The target is the putative HTH-type transcriptional regulator YbaQ.

Target sequence: MLPTHRKPTLPGKILLEEFLEPLGISQSAFAAHLGGSWTQPKLSAIIHGKRSITEQIALDFSDALGMSPEFWLGLQSDVHLWEASQNRTKISRIRLPLTGRRTAKNHKTISI

Starting nanobody, numbered sequentially along the chain: EVQLVESGGGVVQPGGSLRLSCAASGFTSSIILMEWYRQAAGIERELIASIFKKGTTRYVDSVKGRFTISRDNSENTMYLQMNSLRAEDTGLYYCASMTFYFEGEVIVHQLYWGQGTLVTVSS

Structure prediction before any mutation:
């Protein structure tokens, strides 16, 4: 039985399970390939959801793995939207006036 | 010789169900991601559902709760179960797949498309 509502899969879990593991690339090797300020602890933080994928991180993952930066940002956005949606008060949809409302001089079309 | 072959399209009444299949053949590496797109007349092709090799799924809001994507990795076949169909679901449904492979020392990804299967929801 599938759960009805779950937190979206973390982008770091997608990176690990759908990209790095099938390609046979360890976290340390991937961090080394990315270079610069990348370290295995930084990568591990992303994998475990302790660090969000930013635009620069999405660009780096896109360069290395070939998916678009928008793909990586979209995965992160799903998580952020799910988190933001928990325990909130929904704002009402703006509504158009009812069809057939009279002009301002009749005012009755406005009260509904 | 890579092929994606969709099947299961047809004419159905509103509220009805259809199950689409996409059989993938000729791939030499594993398919990481498989997706369904649809194209209504006069509209750009839109992604509607995707599924990763390990089973993670994503859906656009308009089909959530009505459509279910699944895949059988042993047969490289993907399915789309479409329930509670509406007139707005009418269109050509395309299968797409993505693989990674090495070409020399470079990781390359390749997107492949099927020819589409027509779904008509007529009231």
């Amino acid at each position: 039985m599938l759960p009805t509502h779950r937190k979206p899969t973390l982008p770091g879990k997608i990176l690990l399970e759908e990209f790095l593991e099938p390609l046979g690339i360890s976290q340390s090797a991937f961090a080394a390939h990315l270079g610069g300020s990348w370290t295995q602890p930084k990568l591990s933080a992303i994998i475990h959801g302790k660090r969000s994928i930013t635009e620069q991180i999405a660009l780096d993952f896109s360069d290395a793995l070939g998916m678009s930066p928008e793909f990586w940002l979209g995965l992160q956005s799903d998580v952020h939207l799910w988190e933001a949606s928990q325990n909130r008060t929904k704002i009402s949809r703006i509504r158009l006036p009812l069809t057939g409302r009279r002009t301002a001089k009749n005012h009755k079309t406005i009260s509904i | 010789e890579v092929q994606l072959v969709e099947s299961g399209g047809g004419v159905v009444q509103p509220g009805g169900s259809l199950r689409l299949s996409c059989a993938a053949s000729g791939f030499t590496s594993s398919i990481i991601l498989m997706e369904w797109y649809r194209q209504a007349a006069g509209i750009e092709r839109e992604l509607i559902a995707s599924i990763f090799k390990k089973g993670t799924t994503r859906y656009v809001d308009s089909v959530k709760g009505r459509f279910t994507i699944s895949r059988d990795n042993s047969e490289n076949t993907m399915y789309l179960q479409m329930n509670s169909l509406r007139a707005e679901d009418t269109g050509l449904y395309y299968c797409a797949s993505m693989t990674f492979y090495f070409e020399g020392e470079v990781i390359v990804h390749q997107l492949y498309w099927g020819q589409g299967t027509l779904v008509t929801v007529s009231s």

All structures and binding effects described here were computed, and none was measured.

## Trial 1: K54→T

With K54→T in CDR2, the template (the best design so far, here the starting nanobody) remained the better predicted binder. The lysine had lain against the target's E18, made a backbone hydrogen bond to it and formed a salt bridge with E21. The variant could not be placed reliably, but threonine is short and uncharged, so it probably gave up the pairing with this acidic helix.

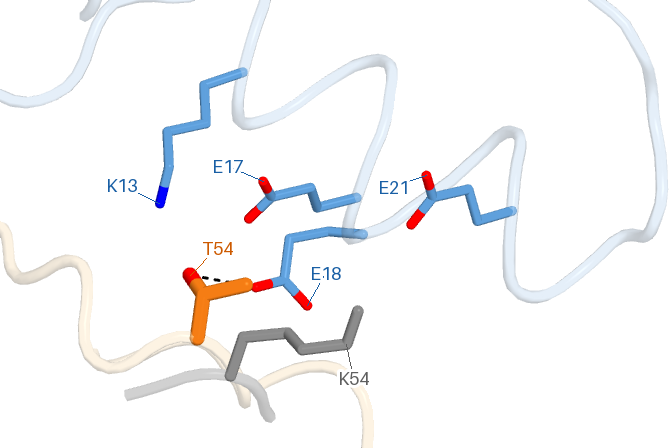
K54→T beside target E17, E18 and E21, with the old side chain gray, the new one orange and target residues blue. Only one of the repeated predictions is pictured each time, with dashes for its possible hydrogen bonds; the text goes by what most predictions agree on, which may be fewer bonds.

## Trial 2: H109→Q

Under H109→Q in CDR3, predicted affinity held about steady. Histidine had rested on the target's G66 and hydrogen-bonded to its backbone. Glutamine still touched G66 but bonded to the backbone of neighboring M67, while binder I32 picked up target P22. One backbone bond apparently stood in for the other, and the template kept H109.

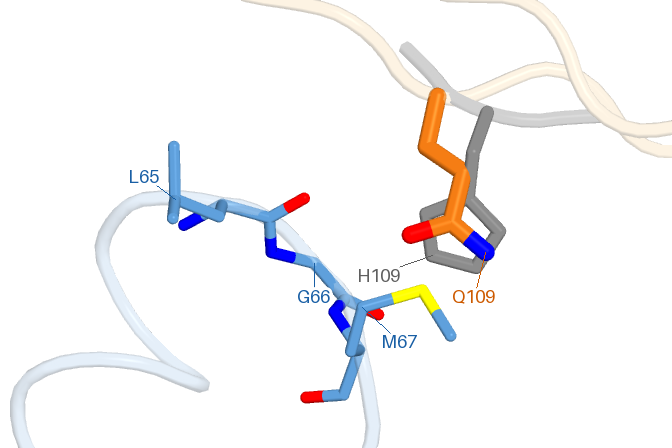
H109→Q beside target L65, G66 and M67.

## Trial 3: F52→M and G55→E

Modeling suggested that F52→M with G55→E, both in CDR2, greatly loosened binding relative to the template. F52 had sat against the target's helical residues I14, E18 and F71, while G55 only grazed E18. No reliable pose emerged for the variant, which was dropped. Losing the aromatic ring could have hurt, as could bringing a carboxylate near E18, and the trial did not separate the two.

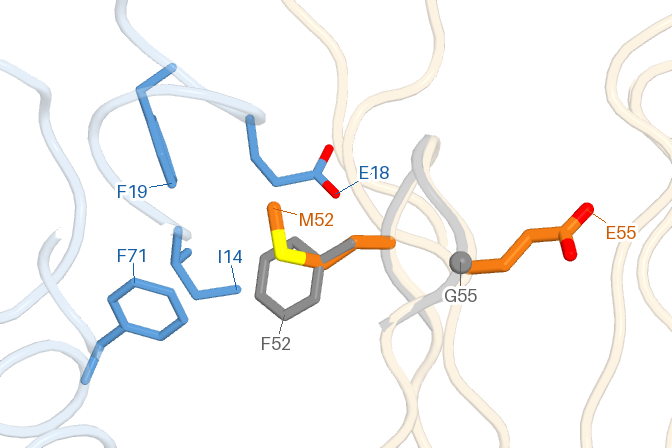
F52→M and G55→E laid onto the template's pose, near target I14, E18, F19 and F71.

## Trial 4: F52→N and K54→Y

In the variant carrying F52→N and K54→Y, predicted binding was far weaker than in the template, and neither mutation was kept. Its position on the target was uncertain, leaving only the old contacts to reason from. Asparagine would offer little nonpolar surface to target I14 and F71, and tyrosine could not replace the lysine's charge opposite target E21.

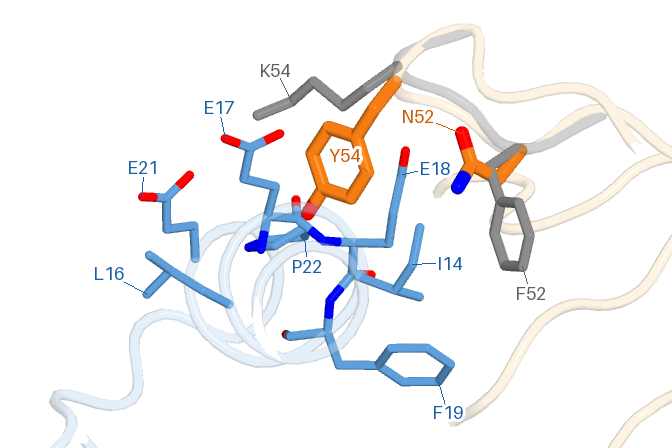
F52→N and K54→Y superposed on the template's pose, with target I14, E18 and E21 among the residues drawn.

## Trial 5: R58→Y

Placed in the template, R58→Y in CDR2 was computed to be unfavorable to binding. Arginine had done two jobs, leaning on the target's L75 and pairing with D78. Tyrosine might manage the first but cannot form the salt bridge, a plausible explanation even though the variant had no dependable pose. R58 stayed.

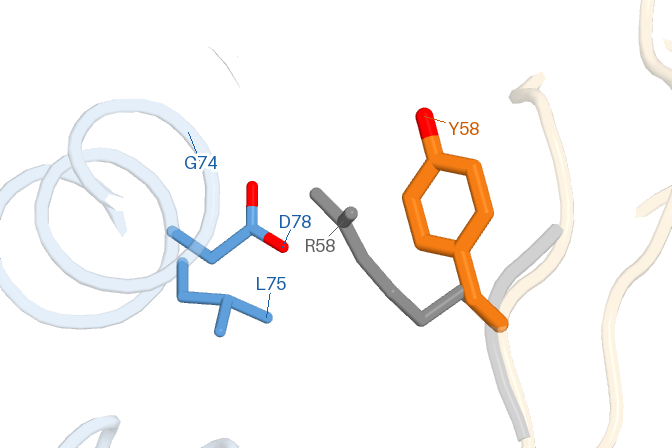
R58→Y laid onto the template's pose, beside target G74, L75 and D78.

## Trial 6: F100→A and H109→N

With F100→A and H109→N in CDR3, the variant outperformed the template as a predicted binder. F100 had contacted the target's F19, L23 and M67, whereas alanine merely brushed L23. N109 kept the histidine's contact with target G66 and hydrogen-bonded to the backbones of both L65 and G66.

The short amide may have suited this loop's backbone better, or removing the bulky ring may have let CDR3 settle more comfortably. Neither mutation was tried alone, so the credit could not be assigned. Both went into the new template.

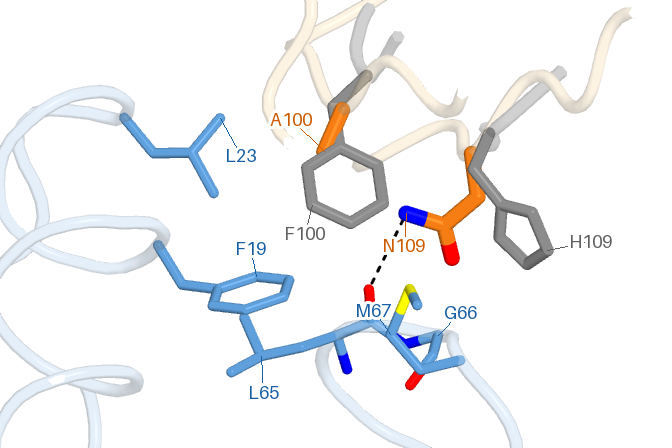
F100→A and H109→N with target F19, L23, L65, G66 and M67.

## Trial 7: N109→I

Under N109→I, computed affinity went down. Isoleucine lay against the target's L65 and G66, but the hydrogen bonds to their backbones disappeared. Gains elsewhere, a salt bridge from binder K54 to target E21 and a contact from binder I107 to target L23, did not compensate. Histidine, glutamine and asparagine had all bonded to this loop, which suggested that the position favored a polar side chain. N109 was retained.

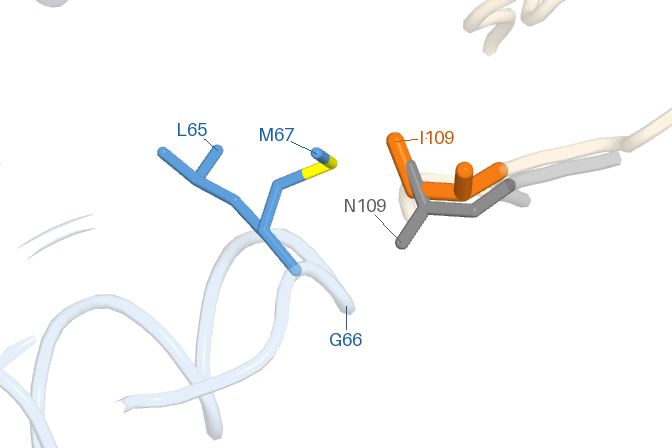
N109→I next to target L65, G66 and M67.

## Trial 8: F102→V

The modeled complex suggested that F102→V in CDR3 loosened binding. In the template, phenylalanine spanned the target's L23 and I25, while valine reached only L23. Binder I107 gained contacts with both, but apparently could not substitute for a broad ring over this hydrophobic pair. The template kept F102.

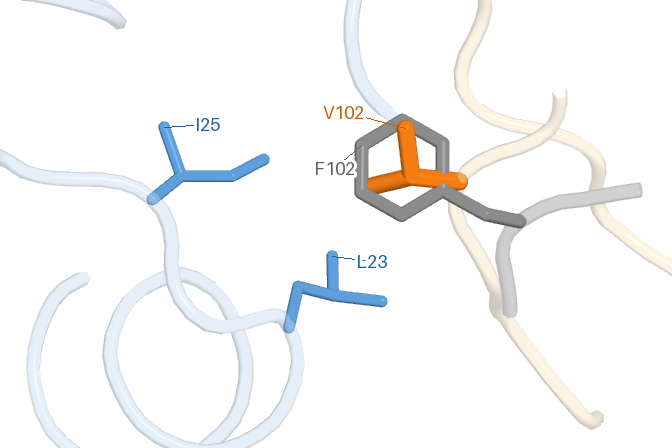
F102→V against target L23 and I25.

## Trial 9: M98→H

In the M98→H variant, predicted binding was stronger than in the template. Both side chains at this CDR3 position rested on the target's M67, so the local contacts did not explain the gain. The new contacts appeared in CDR2, where binder F52 reached target L75 and binder T56 met target T9, perhaps because the nanobody sat a little differently. H98 joined A100 and N109 in the template.

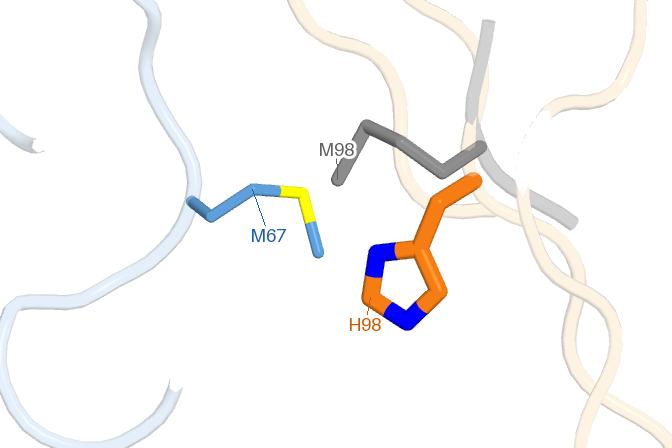
M98→H beside target M67.

## Trial 10: F52→Y and N109→T

Together, F52→Y and N109→T appeared strongly unfavorable to binding in the prediction, and the template stood. F52 had been nestled among target I14, E18, F71 and L75, while N109 touched target G66 and bonded to the backbone of L65. The variant gave no trustworthy pose. A hydroxyl may have been unwelcome in the largely nonpolar site around F52, and threonine may have been too short to reach the loop backbone.

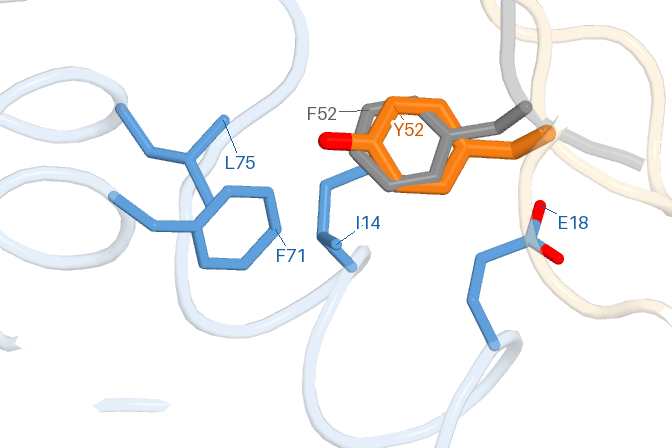
F52→Y among target I14, E18, F71 and L75.

## Trial 11: F52→Y and F102→L

Against a variant with F52→Y and F102→L, the template remained by far the better predicted binder. Tyrosine kept target I14, E18 and F71 but lost L75. Leucine held target L23 but lost I25, which binder I107 picked up. Both variants containing Y52 had now fared very poorly, casting suspicion on the hydroxyl, although each carried a second mutation that could also have hurt.

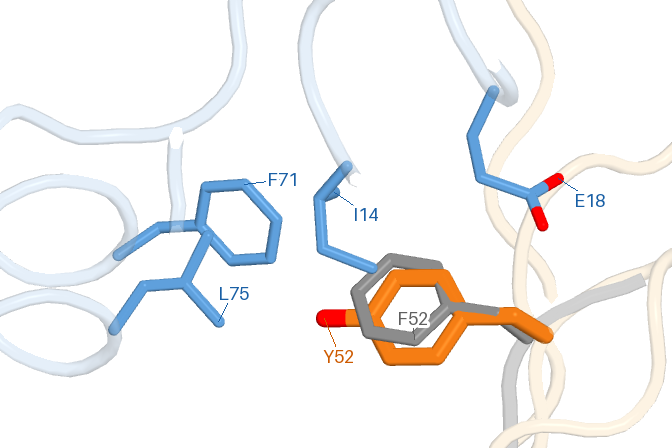
F52→Y with target I14, E18, F71 and L75.

## Trial 12: K54→A

Under K54→A, predicted affinity fell, so the lysine stayed. The backbone hydrogen bond to the target's E18 survived, but the packing against E18 and the salt bridge to E21 were gone. Together with the threonine result, this suggested that the long, positively charged side chain contributed something the main chain alone could not.

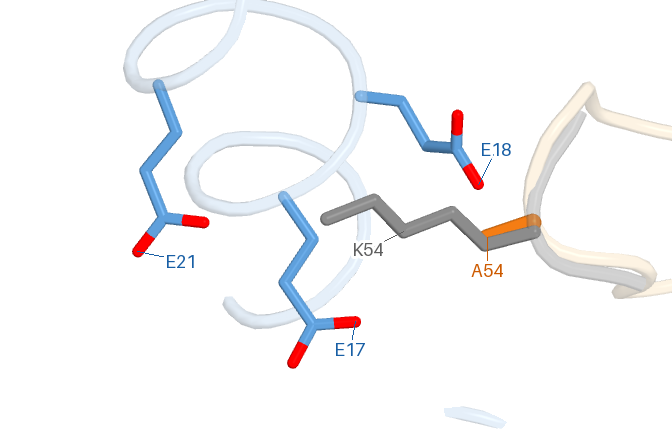
K54→A facing target E17, E18 and E21.

## Trial 13: E35→Y and F102→L

The model indicated that E35→Y in CDR1, combined with F102→L, loosened binding, and the pair was set aside. E35 had made no consistent target contact, and tyrosine only skimmed the target's M67. L102 again held target L23 without reaching I25.

Binder I107 gained target L23, but binder F52, T56 and N109 lost their packing against target L75, T9 and G66, respectively. Reduced coverage at position 102 would fit the valine result, though a cost from Y35 could not be excluded.

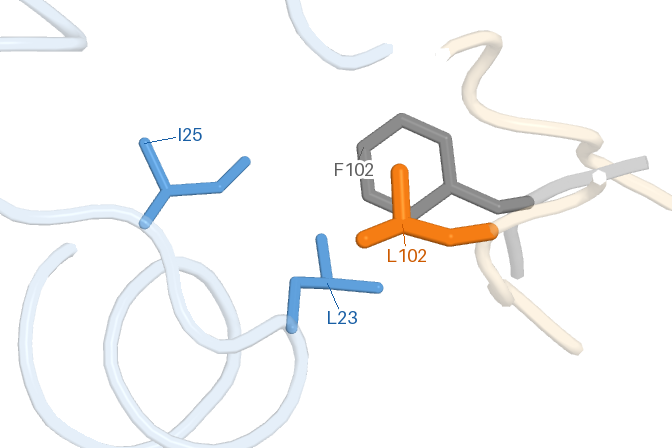
F102→L beside target L23 and I25.

## Trial 14: T56→L and R58→N

In the variant with T56→L and R58→N in CDR2, computed binding was much weaker than in the template. T56 had hydrogen-bonded to the target's T9 and touched both T9 and I14, whereas leucine kept only the packing against T9. R58 had bonded to the backbone of target G74, lain against L75 and paired with D78, while asparagine scarcely reached the latter two. Both positions lost polar interactions and packing, so either could have driven the drop. Neither mutation was kept.

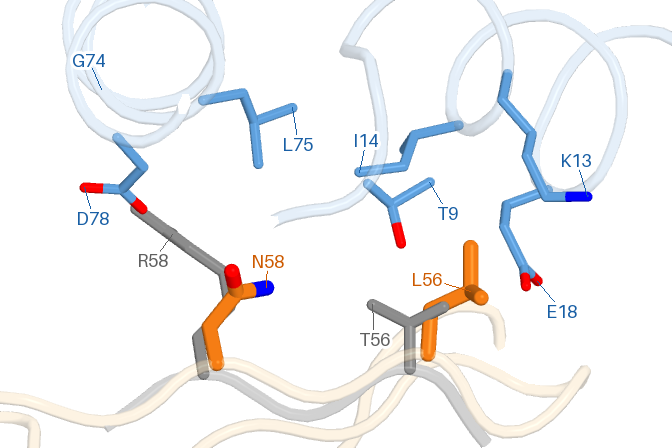
T56→L and R58→N with target residues including T9, I14, G74, L75 and D78.

## Trial 15: T56→M and Y101→L

When placed in the template, T56→M and Y101→L were predicted to be highly unfavorable to binding, and they were not carried forward. Methionine still touched target T9 and I14 but lacked the hydrogen bond to T9, and binder F52 lost target L75. In CDR3, position 101 made only glancing contact with target L23 before and after. The visible losses pointed toward position 56, but Y101 might have helped shape its own loop.

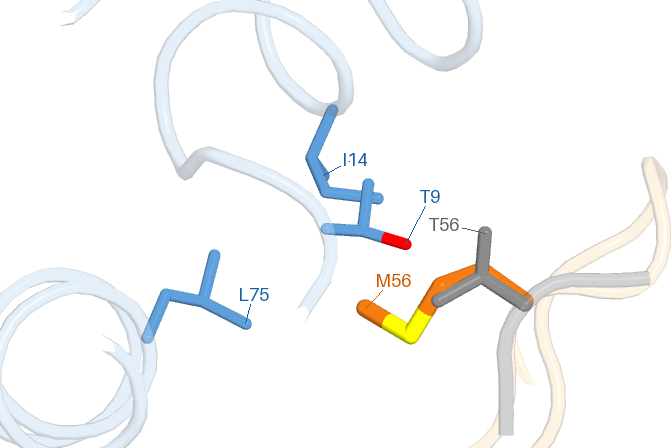
T56→M near target T9, I14 and L75.

## Trial 16: F52→L and H98→Q

With F52→L and H98→Q, the template was again the better predicted binder and was retained. Leucine contacted target I14, E18 and F71 but not L75, and glutamine stayed on target M67. Binder T56 lost its packing against target T9, while binder L33, R58 and K64 gained contacts with target M67, G74 and M1, respectively. The lost contacts were those that had arrived with H98, though either mutation could have undone them.

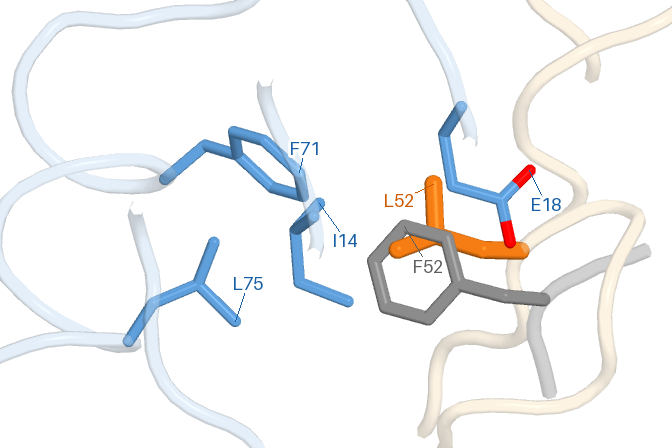
F52→L among target I14, E18, F71 and L75.

## The best design and what YbaQ favors

The best design was the template from trial 9, carrying M98→H, F100→A and H109→N. It was predicted to bind far better than the starting nanobody, with moderate confidence in the modeled interface.

Final sequence: EVQLVESGGGVVQPGGSLRLSCAASGFTSSIILMEWYRQAAGIERELIASIFKKGTTRYVDSVKGRFTISRDNSENTMYLQMNSLRAEDTGLYYCASHTAYFEGEVIVNQLYWGQGTLVTVSS

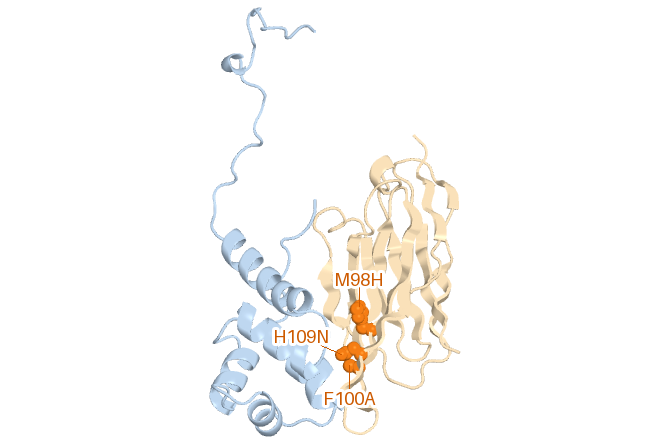
The whole final complex, with the target pale blue, the binder pale orange and side chains that differ from the start as orange spheres.

In CDR2, the predictions favored a hydrophobic center with polar partners around it. F52 covered the target's I14, F71 and L75, the long cationic side chains of K54 and R58 paired with target E21 and D78, and the small hydroxyl-bearing T56 bonded to target T9. Single mutations supported keeping both positive charges. The case for F52 and T56 was consistent but rested entirely on double mutants.

In CDR3, they favored histidine at 98 against target M67, a broad aromatic ring at 102 across target L23 and I25, and a hydrogen-bonding side chain at 109 for the target backbone from L65 to M67. Alanine sufficed at 100, at least alongside N109, so a residue that touched much of the target was not necessarily needed.

The predictions argued against neutralizing binder positions 54 or 58, shrinking 102 or making 109 purely hydrophobic. Less directly, they also discouraged larger nonpolar side chains at 56 and replacing F52, even with tyrosine.